The target was a universal stress protein from Listeriaceae: MNQIFLASDGSPNALNATKEVIKLGAGFSEMQVTVITVIDTSEIKSAALDLKLDKDLLRLKHLKKIENTLGLLREADISHQVEILQGDPAERISQYISEHPADMLVLGSRGLNTIQEIVLGSVSHKLIKQADCPVLVVKR

The starting antibody Fv, with its heavy (HC) and light (LC) chains each numbered sequentially, was: VH: EVKLVESGGDLVKPGGSLKLSCAASGFTFSSYTMSWVRQTPDKRLEWVATIRRRGGIIYYPDSVKGRFTISRDNAKNTLYLQIDSLKSEDTAIYFCARLDGGTIMAYWGQGTSVTVSS VL: DIVMTQSPATLSVTPGDRVSLSCRASQTIINLLHWYQQKSHESPRLLIKFANKLESGIPSRFSGSGSGSDFTLSINSVEPEDVGVYYCQNDFNNRYTFGGGTKLEIK

Backbone model:
Amino acid sequence: MNQIFLASDGSPNALNATKEVIKLGAGFSEMQVTVITVIDTSEIKSAALDLKLDKDLLRLKHLKKIENTLGLLREADISHQVEILQGDPAERISQYISEHPADMLVLGSRGLNTIQEIVLGSVSHKLIKQADCPVLVVKR
Amino acid sequence: EVKLVESGGDLVKPGGSLKLSCAASGFTFSSYTMSWVRQTPDKRLEWVATIRRRGGIIYYPDSVKGRFTISRDNAKNTLYLQIDSLKSEDTAIYFCARLDGGTIMAYWGQGTSVTVSS
Amino acid sequence: DIVMTQSPATLSVTPGDRVSLSCRASQTIINLLHWYQQKSHESPRLLIKFANKLESGIPSRFSGSGSGSDFTLSINSVEPEDVGVYYCQNDFNNRYTFGGGTKLEIK
């Protein structure tokens, strides 16, 4: 049984990671995907300071960000579910993985810069160091 | 033409067991996720089991977990629901449904009636 | 599980009326909301998928709207054959919960 965690913020890099997960699914018919997205602590704090905190609206905002990820998985008939976490993305995703074992964590990287270097986002860099499972970083 | 025909509904006593069947035709059965949905006498619809196309991934609501077992035989184009430890609240019409895209119950059978009565 | 609440429980109308049926989810489900019609002694029939997409073969007088947690099924001119019970259903995270239904009647 293949349990795959896919970290997505709905960005183009996350969609590229989603497409790579779909390719893996061609080889693993029993693959299950948990799509993980995180409401950052700073976003929660900012909404509270504005006296406009509505946790359902924050949840909706983040679900709308990943609609394309979920749509691609659905169109490919890949079994999946969504986990919406709150806190520091790297720490909360690492904690979730320690509590719910997976065969692999899949995430995107930031794109190449002008000098052709591979630039990892700060969350991806921390997850590679902290995760207790194999990590697949999808570049493009 | 997609066709789903349920059978095996009966009058049974509490604590008994029953196995329902759903015969599928008109489509490639092994390519589709299938579900069981029941309709209680008060007309409420309740999803009770889902099985993905190859049978390795199965979902149940908490209300029936441990008593209900969904299975499929792709060689026979047949979906099954085993119901153990029957309770009066299991009295319902049981429909099988074909899910399009693993999510949408686009085709429903006619249903088979289960009555649990002492 | 996500609770789906439908209102009103019963709606009595005259043919030609425009009607709206409400469905509310206990938490956001994006657009993962589908509508079904069940006529007396029949199986449910899919009307609307993904909140607002009309299923093939369904009359254009039916439409759906909403996203997040509040959804509406509209019939812009009720016909006598529209009598029946209407159910909303979410499929969020592989759990398929139905609303309690709205019964549509003709006066």

All structures were predicted, and every effect on binding was judged from those models rather than measured.

## Trial 1: LC Leu32

When introduced into the starting design, our first reference, LC leucine 32 to tyrosine was predicted to impair binding. This CDR-L1 leucine only grazed target Arg74, so a larger side chain might have reached further. But the variant could not be placed reliably on the target, leaving no contacts to explain the loss. The mutation was dropped.

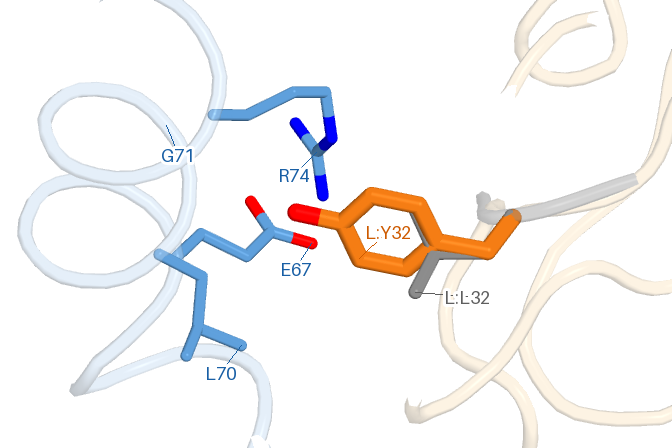
LC leucine 32 to tyrosine, overlaid on the reference pose near target Glu67, Leu70, Gly71 and Arg74, with the old side chain gray, the new one orange and target residues blue. Dashes in these pictures mark polar contacts in a single prediction; a bond that most other predictions lack is treated as absent in the text.

## Trial 2: HC Gly102

The HC glycine 102 to tyrosine variant probably bound worse, going by the prediction. The glycine, in CDR-H3, made marginal contact with Asp77 in a target loop, and the tyrosine gave no trustworthy complex. A ring may have been too bulky here, or the loop may have needed glycine's backbone freedom. We kept the glycine.

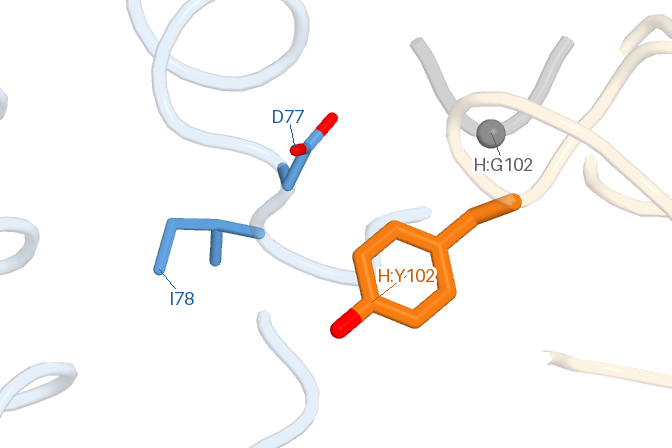
HC glycine 102 to tyrosine, with target Asp77 and Ile78.

## Trial 3: LC Phe50

Predicted affinity following LC phenylalanine 50 to methionine turned out higher. Both side chains packed from CDR-L2 against Arg74, on a target helix, so the difference lay with their neighbors. HC Thr103 gained a hydrogen bond to that arginine, and LC Asp91 gained a salt bridge to it. Flexible methionine plausibly let the arginine settle among polar partners more easily than the rigid ring had. This variant became the reference.

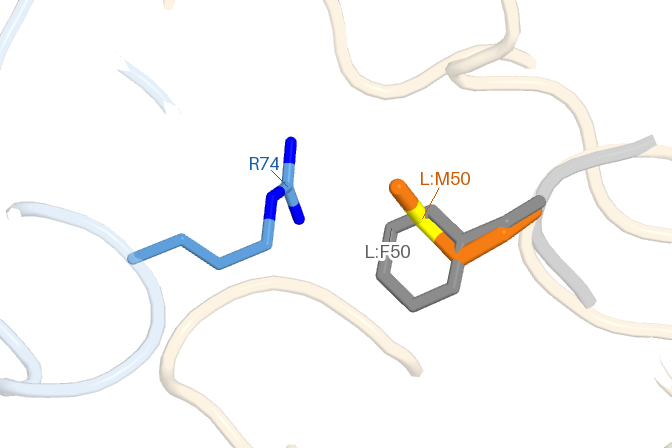
LC phenylalanine 50 to methionine, beside target Arg74.

## Trial 4: LC Phe92

In this binder, LC phenylalanine 92 to tyrosine severely impaired predicted binding. The CDR-L3 phenylalanine had packed against target Leu63, whereas the tyrosine variant found no convincing pose. Only a hydroxyl was added, which suggests that this hydrophobic contact had no room for it, or no partner to repay its burial. Phenylalanine stayed.

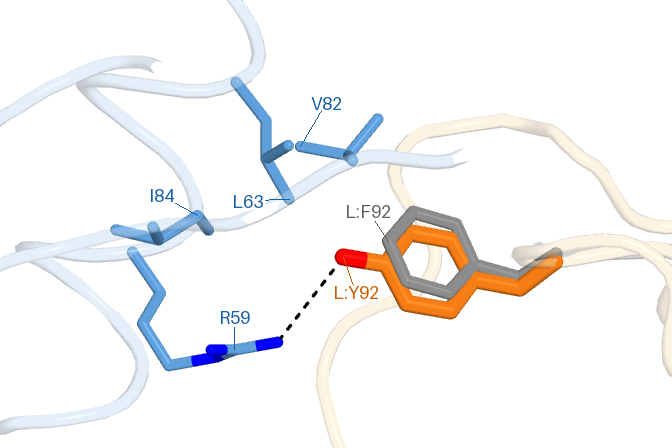
LC phenylalanine 92 to tyrosine, among target Arg59, Leu63, Val82 and Ile84.

## Trial 5: HC Tyr59, HC Thr103 and LC Asn93

The variant combining HC tyrosine 59 to lysine, HC threonine 103 to serine and LC asparagine 93 to phenylalanine was expected to bind far worse. In the reference, HC Tyr59 in CDR-H2 hydrogen-bonded to target Ser79, and HC Thr103 in CDR-H3 both bonded to and packed against target Arg74. LC Asn93 in CDR-L3 lay against target Gln81 and hydrogen-bonded to the backbone of Val82. With all three changed, the model had no dependable pose. No single mutation could be blamed, and none was kept.

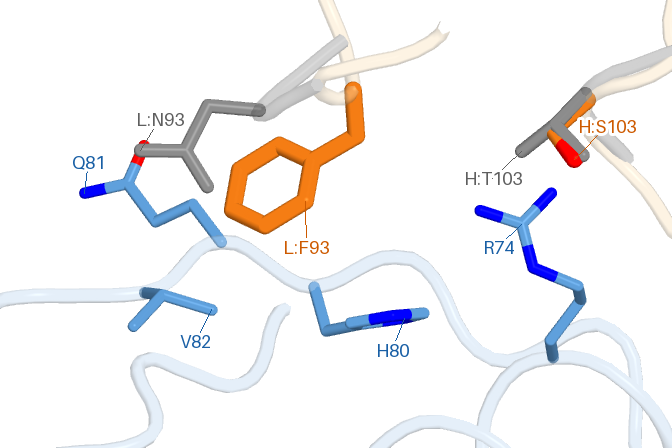
LC asparagine 93 to phenylalanine and HC threonine 103 to serine, overlaid on the reference pose with target Arg74, His80, Gln81 and Val82.

## Trial 6: LC Asn93

Computed affinity following LC asparagine 93 to isoleucine alone turned out much lower, and the binder's placement became uncertain. Isoleucine is close to asparagine in size, but its side chain cannot hydrogen-bond. The likely cost was the bond to the backbone of Val82, which sits in a target strand. The reference stood.

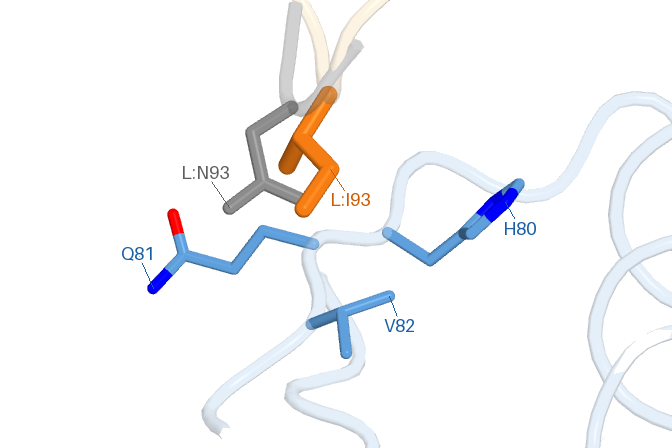
LC asparagine 93 to isoleucine, overlaid on the reference pose with target His80, Gln81 and Val82.

## Trial 7: LC Asn93

When introduced instead, LC asparagine 93 to serine was predicted to impair binding severely, again without a credible pose. Serine can hydrogen-bond, so polarity alone was apparently not enough. Its shorter side chain presumably could neither reach the target Val82 backbone nor cover Gln81 as the amide had. Asparagine was retained.

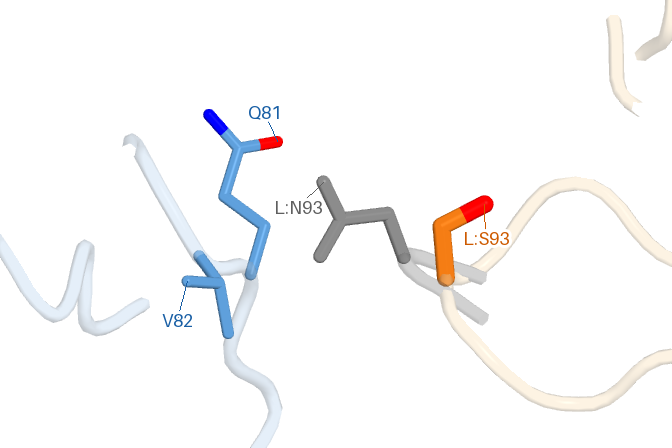
LC asparagine 93 to serine, overlaid on the reference pose with target Gln81 and Val82.

## Trial 8: HC Ile57

The HC isoleucine 57 to phenylalanine variant probably bound worse, according to the model. From CDR-H2, the isoleucine had rested on target Glu30 and Gln32, where a loop runs into a strand. The phenylalanine variant could not be positioned with confidence, perhaps because a broad ring fitted this surface less well than a compact, branched side chain. It was set aside.

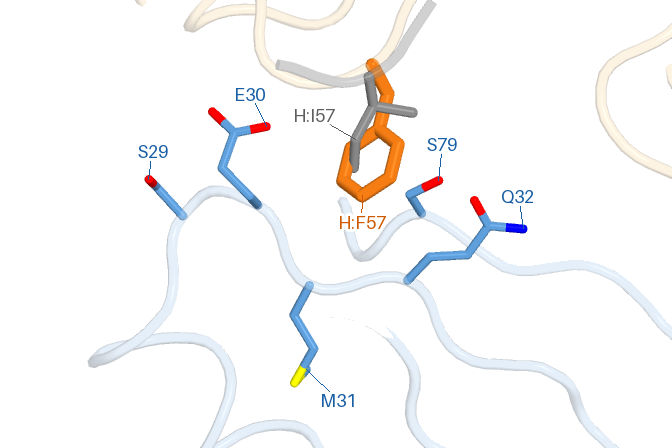
HC isoleucine 57 to phenylalanine, with target Ser29, Glu30, Met31, Gln32 and Ser79.

## Trial 9: HC Arg54

Predicted affinity following HC arginine 54 to proline turned out much higher. The CDR-H2 arginine had hydrogen-bonded to target Ser29, while the proline scarcely reached it, so the contacts did not explain the gain. Proline may have stiffened the loop in a useful shape, or removing a charge beside HC Arg52 and Arg53 may have helped. The variant became the reference.

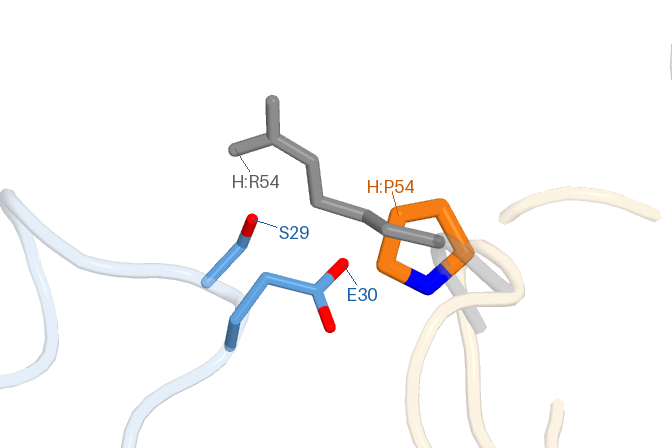
HC arginine 54 to proline, near target Ser29 and Glu30.

## Trial 10: LC Leu32

When introduced into the updated binder, LC leucine 32 to tyrosine improved predicted binding. Where leucine had only brushed target Arg74, tyrosine packed against it, as aromatic rings often do with arginine. LC Phe92 also gained packing against target Val82. The mutation was carried forward.

The same mutation had been unfavorable in trial 1, before LC Met50 and HC Pro54 were present. Met50 touched the same arginine and may have left room for the ring, but the two background changes were not tested separately with the tyrosine.

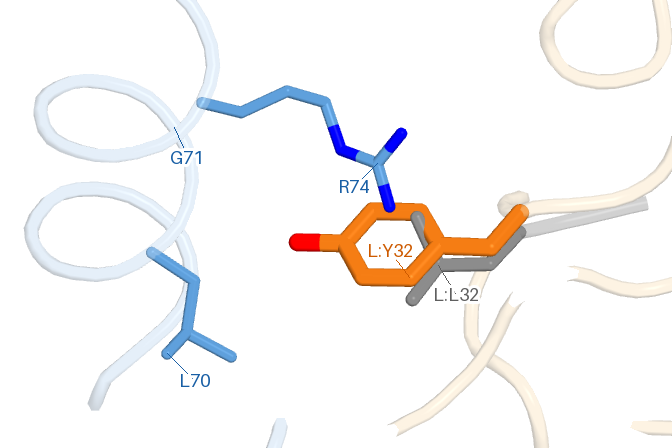
LC leucine 32 to tyrosine, with target Leu70, Gly71 and Arg74.

## Trial 11: HC Ile104

The HC isoleucine 104 to proline variant probably bound about equally, as modelled. This CDR-H3 isoleucine had no consistent target contact, and the proline only skimmed target Arg74. The backbone of HC Gly102 gained a hydrogen bond to that arginine, but HC Thr103 lost both its bond and its packing there. The loop seemed to have traded one grip for another, and the reference was unchanged.

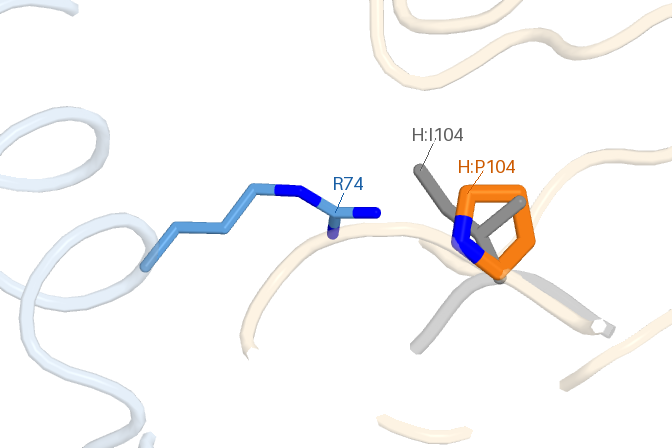
HC isoleucine 104 to proline, near target Arg74.

## Trial 12: HC Gly101, LC Gln27 and LC Thr28

Computed affinity following HC glycine 101 to lysine, LC glutamine 27 to leucine and LC threonine 28 to isoleucine turned out higher. In CDR-H3, the glycine had lightly touched target Arg74 and Asp77. The lysine packed against target Glu75 and formed a salt bridge with it, while the HC Gly102 backbone gained a hydrogen bond to target Asp77.

In CDR-L1, LC Leu27 kept the glutamine's packing against target Arg59 but gave up its hydrogen bond. LC Ile28 retained the threonine's packing on target Arg59 and Leu60 and added Asp56, and its backbone hydrogen bond moved from Asp56 to Arg59. Both the charge pairing and the hydrophobic cover along this helix made chemical sense, but their contributions could not be separated. All three mutations entered the reference.

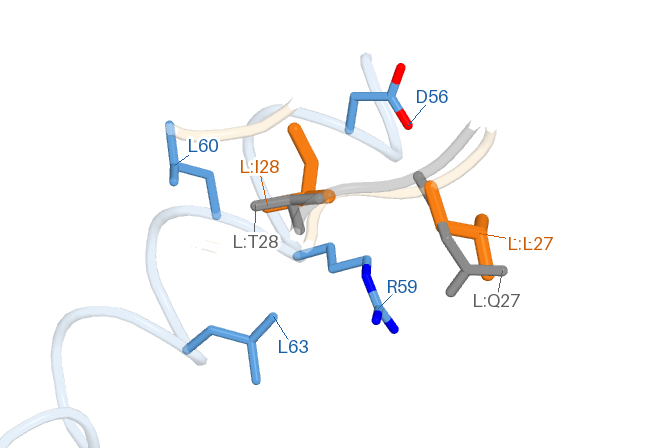
LC threonine 28 to isoleucine and LC glutamine 27 to leucine, with target Asp56, Arg59, Leu60 and Leu63.

## Trial 13: LC Asn93

Placed in this binder, LC asparagine 93 to tryptophan greatly impaired predicted binding, and no reliable complex emerged. The asparagine had packed against target Gln81 and Val82 while bonding to the Val82 backbone. With hydrophobic, smaller and now much larger replacements all unfavorable, the site appeared to need the amide's particular reach and geometry. Asparagine stayed.

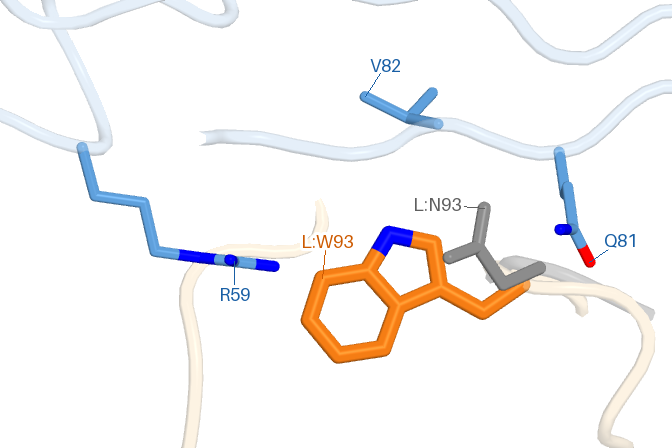
LC asparagine 93 to tryptophan, overlaid on the reference pose with target Arg59, Gln81 and Val82.

## Trial 14: HC Thr103

The HC threonine 103 to lysine variant was predicted to bind about equally. Lysine still packed against target Arg74, but it lost the threonine's hydrogen bond and brought a positive charge close to the arginine. The contacts did not explain why this cost so little, although a flexible lysine can often turn its charge toward solvent. Threonine was retained.

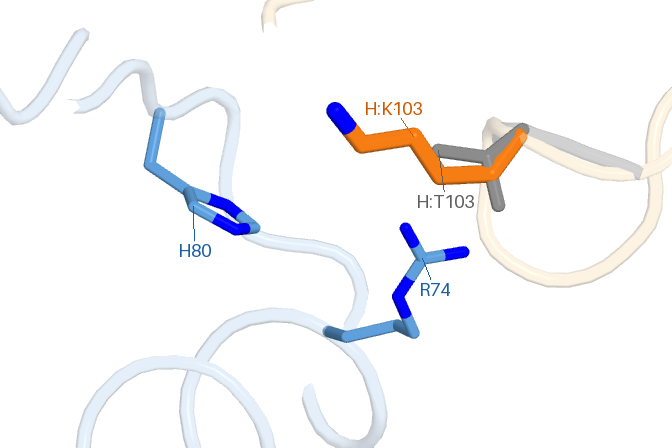
HC threonine 103 to lysine, with target Arg74 and His80.

## What the predictions favored

The best design was the reference from trial 12, with a confidently modelled interface and predicted binding far better than at the start. It carried HC Pro54 and Lys101, and LC Leu27, Ile28, Tyr32 and Met50.

Its sequence was: VH: EVKLVESGGDLVKPGGSLKLSCAASGFTFSSYTMSWVRQTPDKRLEWVATIRRPGGIIYYPDSVKGRFTISRDNAKNTLYLQIDSLKSEDTAIYFCARLDKGTIMAYWGQGTSVTVSS VL: DIVMTQSPATLSVTPGDRVSLSCRASLIIINYLHWYQQKSHESPRLLIKMANKLESGIPSRFSGSGSGSDFTLSINSVEPEDVGVYYCQNDFNNRYTFGGGTKLEIK

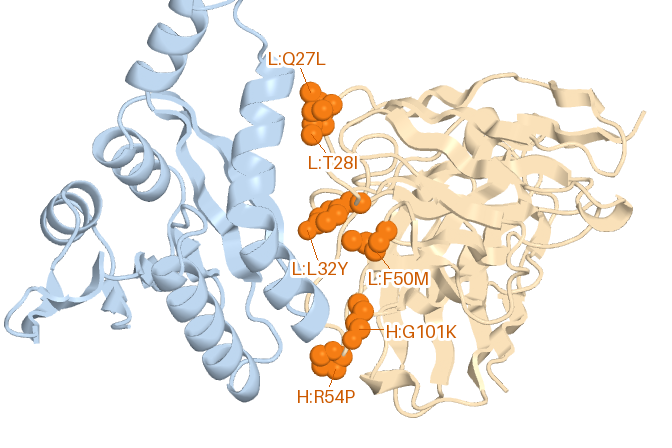
The whole final complex, with the target pale blue, the binder pale orange and side chains that differ from the start as orange spheres.

The predictions favored surrounding target Arg74 with a flexible hydrophobic side chain at LC 50, an aromatic ring at LC 32 and an acid at LC 91. HC Thr103 added a hydrogen bond, though that proved replaceable. The target's nearby acids were met by positive charges, Asp77 by HC Arg52 and Arg53, and Glu75 by HC Lys101.

The target helix from Asp56 to Lys64 took hydrophobic packing from LC Leu27, Ile28, Ile30 and Phe92. The target strand from His80 to Val82 offered backbone hydrogen bonds to LC Asn93 and Asn94, and HC Tyr59 bonded to the adjacent Ser79. In CDR-H2, the models preferred isoleucine at HC 57 and proline at HC 54.

Above all, the predictions argued against replacing LC Asn93 or adding a hydroxyl to LC Phe92, and less strongly against aromatic bulk at HC 57 or HC 102. Tyrosine at LC 32 was favored only once LC Met50 and HC Pro54 were in place, so its value depended on the rest of the binder.